Engineer: The target is glutathione S-transferase from Candidatus Liptonbacteria: MQTKKQNQKIILHACTKADWQKAQKDQEYKVSSLDSEGFIHCSEADTIIGVANSHWKGRLDLVLLIIDSVKVKSEIKYELDPKGGKIYPHIYGPLNLDAVIKVKDFLPNSNGIFDKSSLSFLKTKTAV
The starting antibody Fv is: VH: EVQLQQSGPELVKPGASVKMSCKASGYDFTKHNIHWVKQKPGQGLEWIGYILEDYGDIKYNEKFKGKATLTSDKSSSTAYMELSSLTSEDSAVYYCARGFVMDYWGQGTLVTVSA VL: DIVMTQSPATLSVTPGDRVSLSCRASQSIGSLLHWYRQKSHESPRLLIKYATTLVSGIPSRFSGSGSGSDFTLSINSVEPEDVGVYYCQNAYRQTFTFGSGTKLEIK

This is the structural model for those sequences.
């Protein structure tokens, strides 16, 4: 049982606009990490910026899926990342689209760096 | 191309142990599970467990806990399975398979336990 | 533990027949169900992942359907090379239970 309030219900996943369009056609979201590792890599508001800057600096083609974890049908595990020592949500199966409550453009600043302004559309509380 | 090359057949005595290998090539070994699967002659497939190198994640079928030990070596891209306290019930072909979805399989290692 | 029940155990067909193989899970597993074919003296080969997704390189005569606890593998026109044993496999909650298999053979 989680000790935190309902704000831990929201988890985040960045993908390309093209991948999101494909998911809408398929009526579910799948990604290659499901086949290889068994899960979709997700983040929370306090970790997504670091992840984005590690992988996607300068990218202008991304969207952020805002996911209500309570609506996700596949199992969610919160697991320690071996390199960074932080805990990340992992979805162990395809993502049902009715769990995605918002989809927003996920854009870096003018220097190609993601920062808190990239998340201004979220009502984010300091967590974890 | 993705390949899983398993070690050769083993003829072993009851009570002994055997360690077999599964050498991976053609992909990032650390990002994909390696499963082990047992198949007795003329019988179906039985899952033993998996290992995911990057996370150090090892999961066993409860039936094989204490029988099978899974390890891996990142530098050689090789997964290993050791079977202990062998009996005739352990005589089988043992496969390794890549990925959480087992999309590539090794050729199998035949283990024969004979007095 | 999740038990996977396959039927029939053996299916004898004529080339060109449309066939359906059944797989039932003892509890709901969503779409975490995969299908394999094992030809004689060969390793298993993945055919369909997540119940319905045809794997690249597998002929389009193969299809999968179902979700929850009832799943079907269909071959819309059986060819002689389709002979083998077909296994369904659950992947729900990181358990990897195989069904007992359906042997497909040509009359």
């Amino acid at each position: 049982m989680q000790t935190k309030k309902q704000n831990q219900k929201i988890i985040l996943h960045a993908c390309t606009k093209a991948d999101w369009q494909k998911a809408q056609k398929d009526q579910e979201y799948k990604v290659s990490s499901l086949d290889s590792e068994g899960f979709i890599h997700c983040s929370e508001a306090d970790t997504i910026i670091g992840v984005a800057n590690s992988h996607w600096k300068g990218r202008l083609d991304l969207v952020l899926l805002i996911i209500d974890s309570v609506k996700v049908k596949s199992e969610i595990k919160y697991e320690l990342d071996p390199k960074g020592g932080k805990i990340y949500p992992h979805i162990y199966g395809p993502l049902n689209l009715d769990a995605v409550i918002k989809v927003k453009d996920f854009l870096p600043n003018s220097n190609g760096i993601f920062d808190k302004s990239s998340l201004s559309f979220l009502k984010t509380k300091t967590a974890v | 191309e993705v390949q899983l090359q398993q070690s050769g057949p083993e003829l072993v005595k009851p009570g002994a142990s055997v360690k077999m290998s599964c050498k991976a090539s053609g992909y990032d070994f650390t990002k994909h599970n390696i499963h082990w699967v047992k198949q007795k002659p003329g019988q179906g497939l039985e899952w033993i467990g998996y290992i995911l190198e990057d996370y150090g994640d090892i999961k066993y079928n409860e039936k094989f806990k204490g029988k099978a030990t899974l390890t891996s070596d990142k530098s050689s891209s090789t997964a290993y399975m050791e079977l202990s306290s062998l009996t005739s019930e352990d005589s089988a072909v043992y496969y390794c398979a890549r990925g959480f979805v087992m999309d590539y399989w090794g050729q199998g290692t035949l283990v024969t336990v004979s007095a | 533990d999740i038990v996977m029940t396959q039927s029939p155990a053996t299916l004898s067909v004529t080339p060109g027949d449309r066939v359906s193989l059944s797989c039932r899970a003892s509890q709901s597993i969503g779409s975490l169900l995969h299908w394999y074919r094992q030809k004689s003296h060969e390793s298993p080969r993945l055919l369909i992942k997540y119940a319905t997704t045809l794997v690249s390189g597998i002929p389009s005569r193969f299809s999968g359907s179902g979700s929850g606890s009832d799943f079907t593998l269909s071959i819309n026109s059986v060819e002689p090379e389709d002979v083998g044993v077909y296994y369904c496999q659950n992947a729900y909650r990181q358990t990897f239970t195989f069904g007992s298999g359906t042997k497909l053979e040509i009359k």

Analyst: All structures and binding effects here are computed, not measured.

Engineer: Numbering each chain sequentially, the first trial changes Y to H at HC position 55, S to M at LC 31 and L to F at LC 32. Y55 rests against target F39, P82 and H90, while the other two graze the region around target P94. Judge this variant: does predicted binding drop?

Analyst: Yes, sharply. No reliable pose emerges, and no single mutation can be blamed.

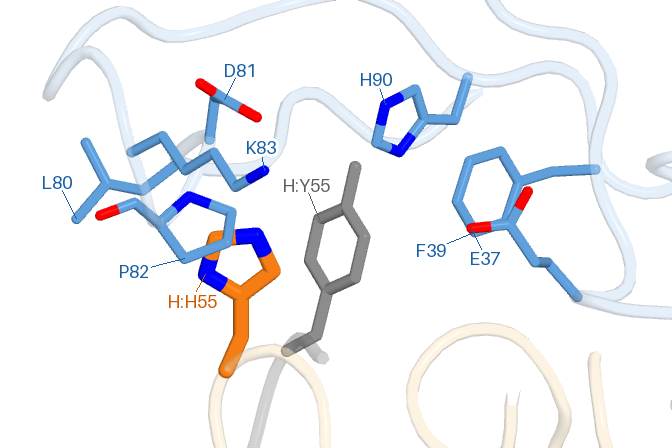
HC Y to H at 55, overlaid on the parent pose near target F39, P82 and H90, with old side chains gray, new orange and target blue. Here and below, any dashes link polar atoms that lie close in one sampled model; the text counts only contacts that most of the models share.

Engineer: Next come G to L at HC 99, V to F at HC 101 and Y to F at LC 50. G99 brushes target D35 and S36, while V101 and Y50 hydrogen-bond to D35. Would the binder bind better or worse?

Analyst: Much worse, the predictions say, with no dependable pose. Crowding or losing the tyrosine hydroxyl could each contribute.

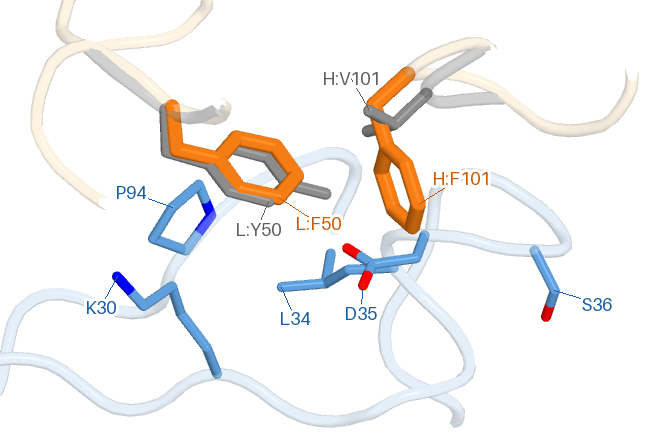
LC Y to F at 50 and HC V to F at 101, overlaid on the parent pose near target L34 and D35.

Engineer: LC T53 hydrogen-bonds to target K30. Is the binder improved by T to D there?

Analyst: It appears so in the predictions. D53 forms a salt bridge with K30, and that charge pairing probably explains the gain, although LC R93 loses its bridge to target E75. This becomes the parent sequence.

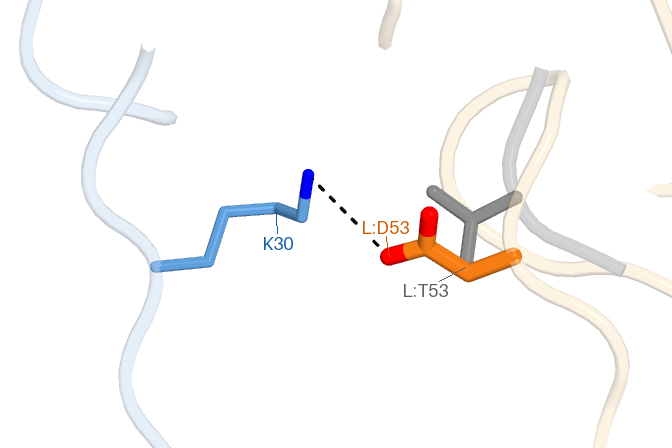
LC T to D at 53, beside target K30.

Engineer: HC H32 touches target S36, HC L52 touches E37, and HC F100 makes backbone hydrogen bonds with D35 and S36. If I introduce H to S at 32, L to R at 52 and F to E at 100, does binding go down?

Analyst: Yes, it is predicted to drop. The pose shifts and R52 bonds to the target E37 backbone, but HC N33, E100 and V101 lose their backbone bonds to D35 and S36. The new contacts apparently cannot compensate.

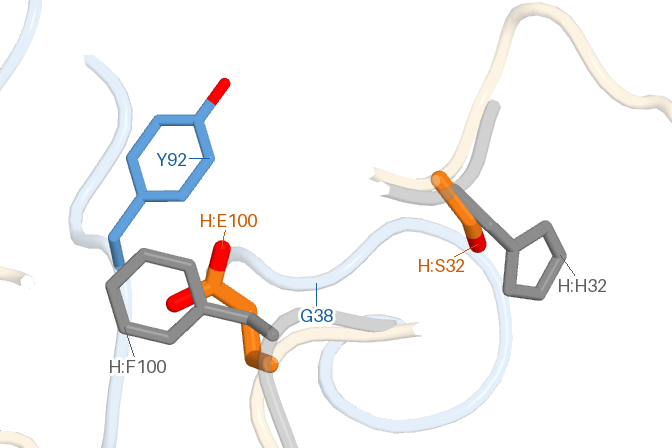
HC F to E at 100 and H to S at 32, with target G38 and Y92 and the old binder overlaid on the new pose.

Engineer: LC Y50 lies against target K30 and hydrogen-bonds to D35. Judge Y to I there: does binding drop?

Analyst: Yes, steeply in the predictions, leaving no trustworthy pose. Isoleucine lacks both the ring and the hydroxyl, so either may matter.

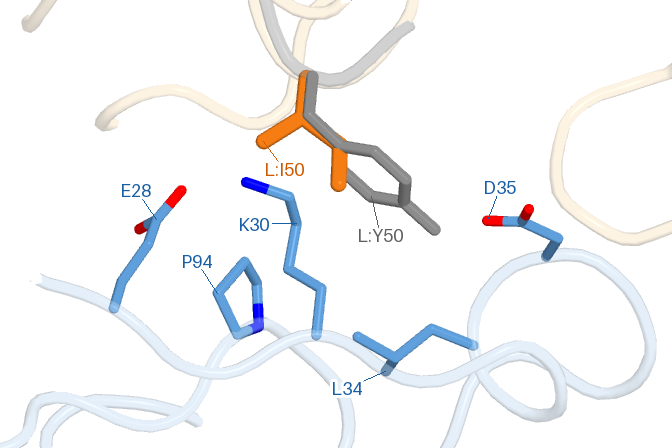
LC Y to I at 50, overlaid on the parent pose near target K30, L34 and D35.

Engineer: HC G99 only skims target D35 and S36. Would binding be better or worse after G to S?

Analyst: Neither, it is expected to be similar. Serine settles against S36, seemingly small enough to fit. The parent sequence stays.

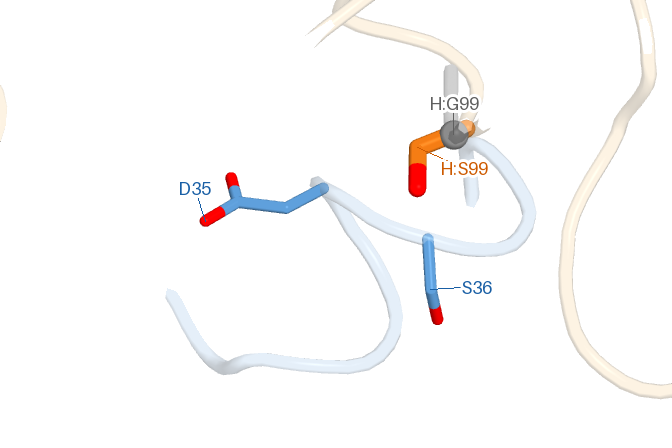
HC G to S at 99, beside target D35 and S36.

Engineer: HC D54 grazes target P82. Is the binder improved by D to Y?

Analyst: Yes, predicted binding rises. Y54 hydrogen-bonds to target D81 and lies against D81 and P82. It likely helps by covering the proline and replacing an acid near acidic residues. It joins the parent sequence.

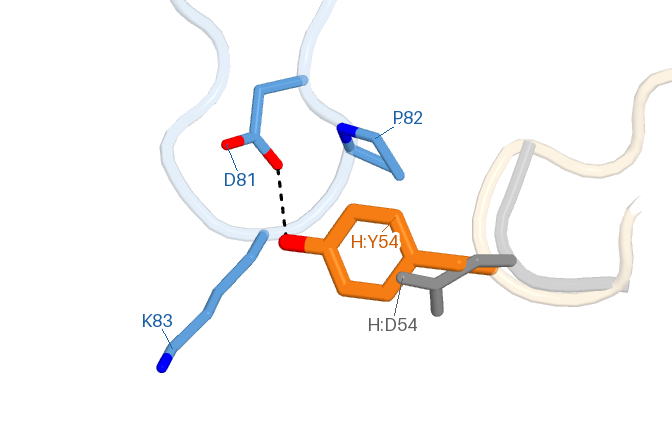
HC D to Y at 54, with target D81, P82 and K83.

Engineer: HC K31 bonds through its backbone to target S36, LC G30 has no stable contact, and LC D53 pairs with target K30. If I introduce K to R, G to L and D to T at those respective positions, does binding go down?

Analyst: No, it is predicted to go up. R31 keeps the backbone bond and adds a salt bridge to target E37. L30 brushes target K73 and S74, T53 hydrogen-bonds to K30 again, and HC Y54 reaches target K83. The new bridge is a plausible cause, but nothing isolates it. All three enter the parent sequence.

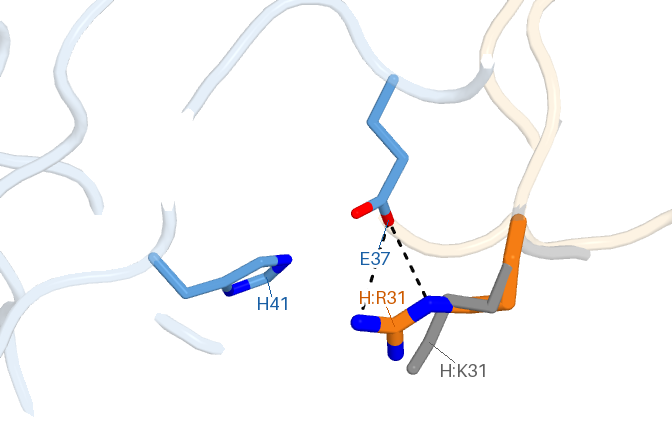
HC K to R at 31, with target E37 and H41.

Engineer: HC N33 shares a backbone hydrogen bond with target S36. Judge N to H: does binding drop?

Analyst: No, it holds steady in the predictions. H33 keeps that bond, adds another to S36 and touches target E37, but HC R31 and L52 each lose a contact. The changes may cancel, and N33 stays.

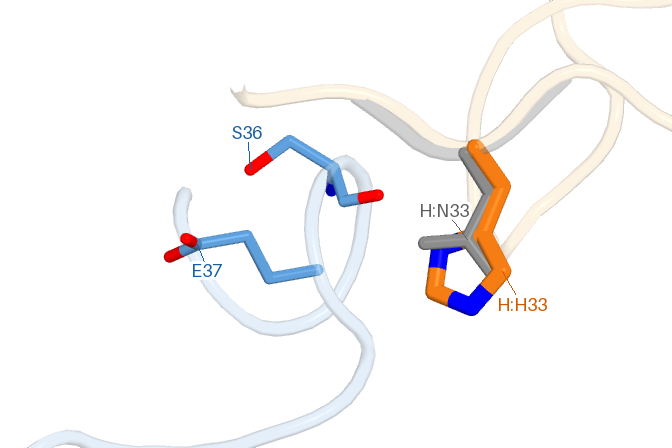
HC N to H at 33, beside target S36 and E37.

Engineer: HC Y55 covers target F39, P82 and H90. Would Y to R bind better or worse?

Analyst: Neither, computed binding is similar. Arginine still lies along F39 and P82 and forms a salt bridge with target E79, perhaps offsetting HC Y54 losing D81 and K83. Y55 stays.

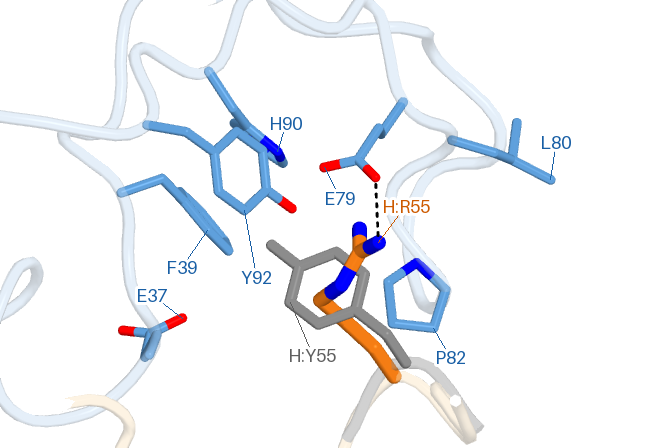
HC Y to R at 55, with target F39, E79 and P82.

Engineer: HC H32 leans on target S36. Is the binder improved by H to N?

Analyst: It appears not; predicted binding hardly changes. Asparagine makes the same contact, suggesting the ring is dispensable. The parent sequence keeps H32.

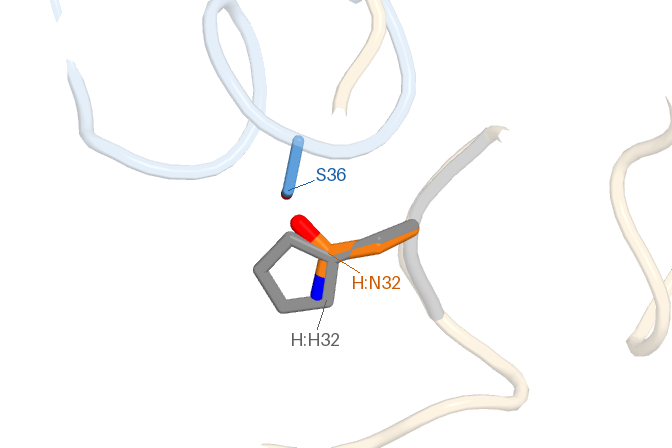
HC H to N at 32, beside target S36.

Engineer: Back at HC G99, which brushes target D35 and S36, if I introduce G to K, does binding go down?

Analyst: Yes, the predicted drop is large. Lysine presses against both residues without forming a salt bridge, and HC R31 and N33 lose their bonds to S36. Since serine fits, size is the likely problem.

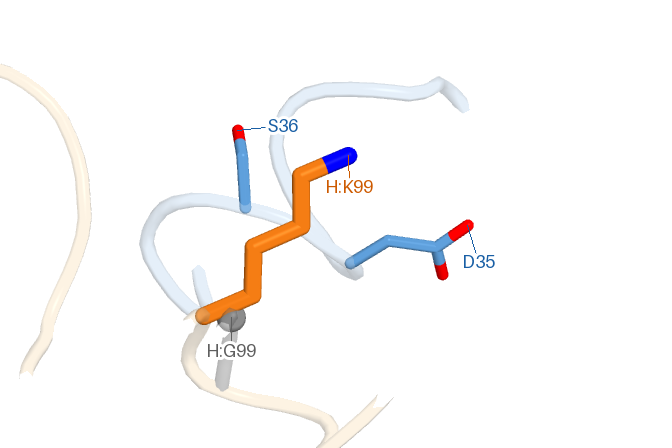
HC G to K at 99, beside target D35 and S36.

Engineer: HC Y54 contacts target D81 through K83, HC Y55 covers F39, P82 and H90, and LC L30 grazes K73 and S74. Judge Y to D at 54, Y to H at 55 and L to H at 30 together: does binding drop?

Analyst: Yes, heavily in the predictions. D54 pairs with target K83 but sits near the like-charged E37, H55 retains only F39, and H30 makes no lasting contact. Lost packing and repulsion probably both contribute.

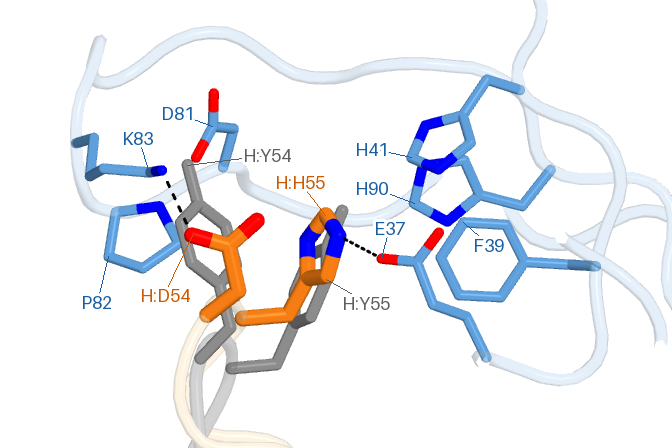
HC Y to D at 54 and Y to H at 55, with target E37, F39, P82 and K83.

Engineer: HC V101 nestles against target D35 and shares a backbone hydrogen bond with it. Would V to P bind better or worse?

Analyst: Worse, by prediction. Proline has no backbone NH to donate, which likely explains losing the D35 bond. HC F100 also loses its bond to target S36.

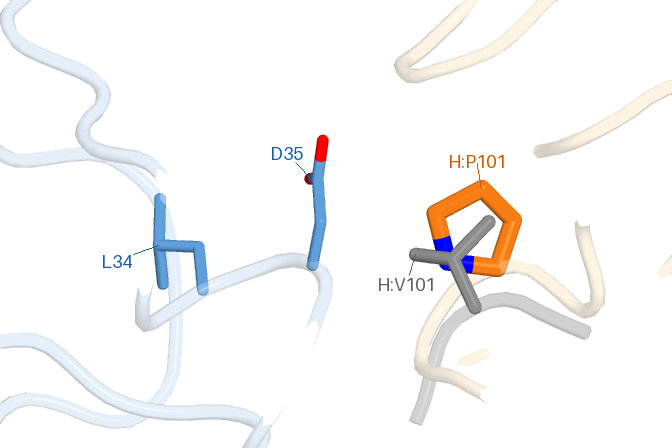
HC V to P at 101, beside target L34 and D35.

Engineer: Is the binder improved by V to Y at that same D35 contact, HC 101?

Analyst: It appears not; predicted binding worsens greatly. Tyrosine hydrogen-bonds to target D35, but the backbone pairing disappears and HC F100 loses S36 and E37. The ring probably crowds the loop out of place.

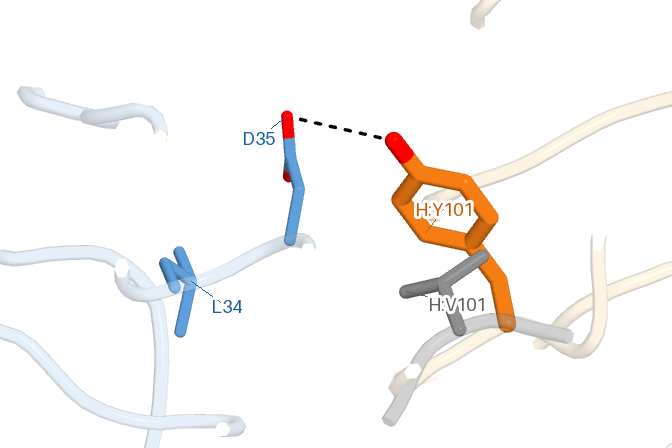
HC V to Y at 101, beside target L34 and D35.

Engineer: Which design is best overall?

Analyst: The parent sequence carrying K to R at HC 31, D to Y at HC 54 and G to L at LC 30. Its modelled interface is confident, and it is predicted to bind far better than the start: VH: EVQLQQSGPELVKPGASVKMSCKASGYDFTRHNIHWVKQKPGQGLEWIGYILEYYGDIKYNEKFKGKATLTSDKSSSTAYMELSSLTSEDSAVYYCARGFVMDYWGQGTLVTVSA VL: DIVMTQSPATLSVTPGDRVSLSCRASQSILSLLHWYRQKSHESPRLLIKYATTLVSGIPSRFSGSGSGSDFTLSINSVEPEDVGVYYCQNAYRQTFTFGSGTKLEIK

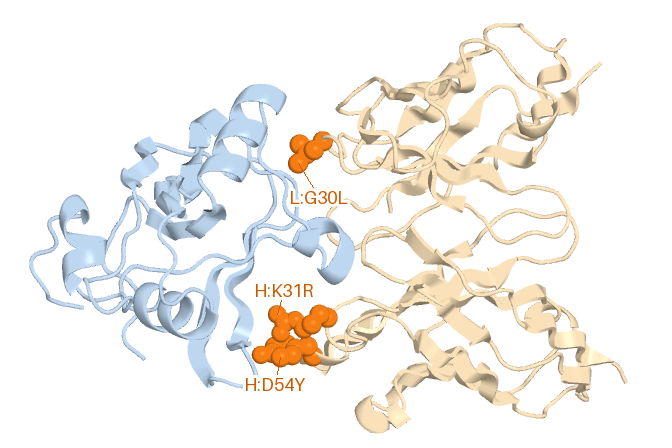
The whole final complex, target pale blue and binder pale orange, with side chains that differ from the start as orange spheres.

Engineer: What does this target want from a binder?

Analyst: The predictions favor preserving backbone bonds from HC 31, 33, 100 and 101 to target D35 and S36, with glycine or serine at HC 99 and valine at 101. They favor tyrosine at LC 50 for target D35, tyrosine at HC 54 for D81 and P82, and tyrosine or arginine at HC 55 over F39. Opposite charges also appear to suit the target: HC R31 by E37, LC K49 by D35, and optionally aspartate at LC 53 by K30. They disfavor bulk at HC 99 or 101, proline at 101, isoleucine at LC 50 and an acid at HC 54.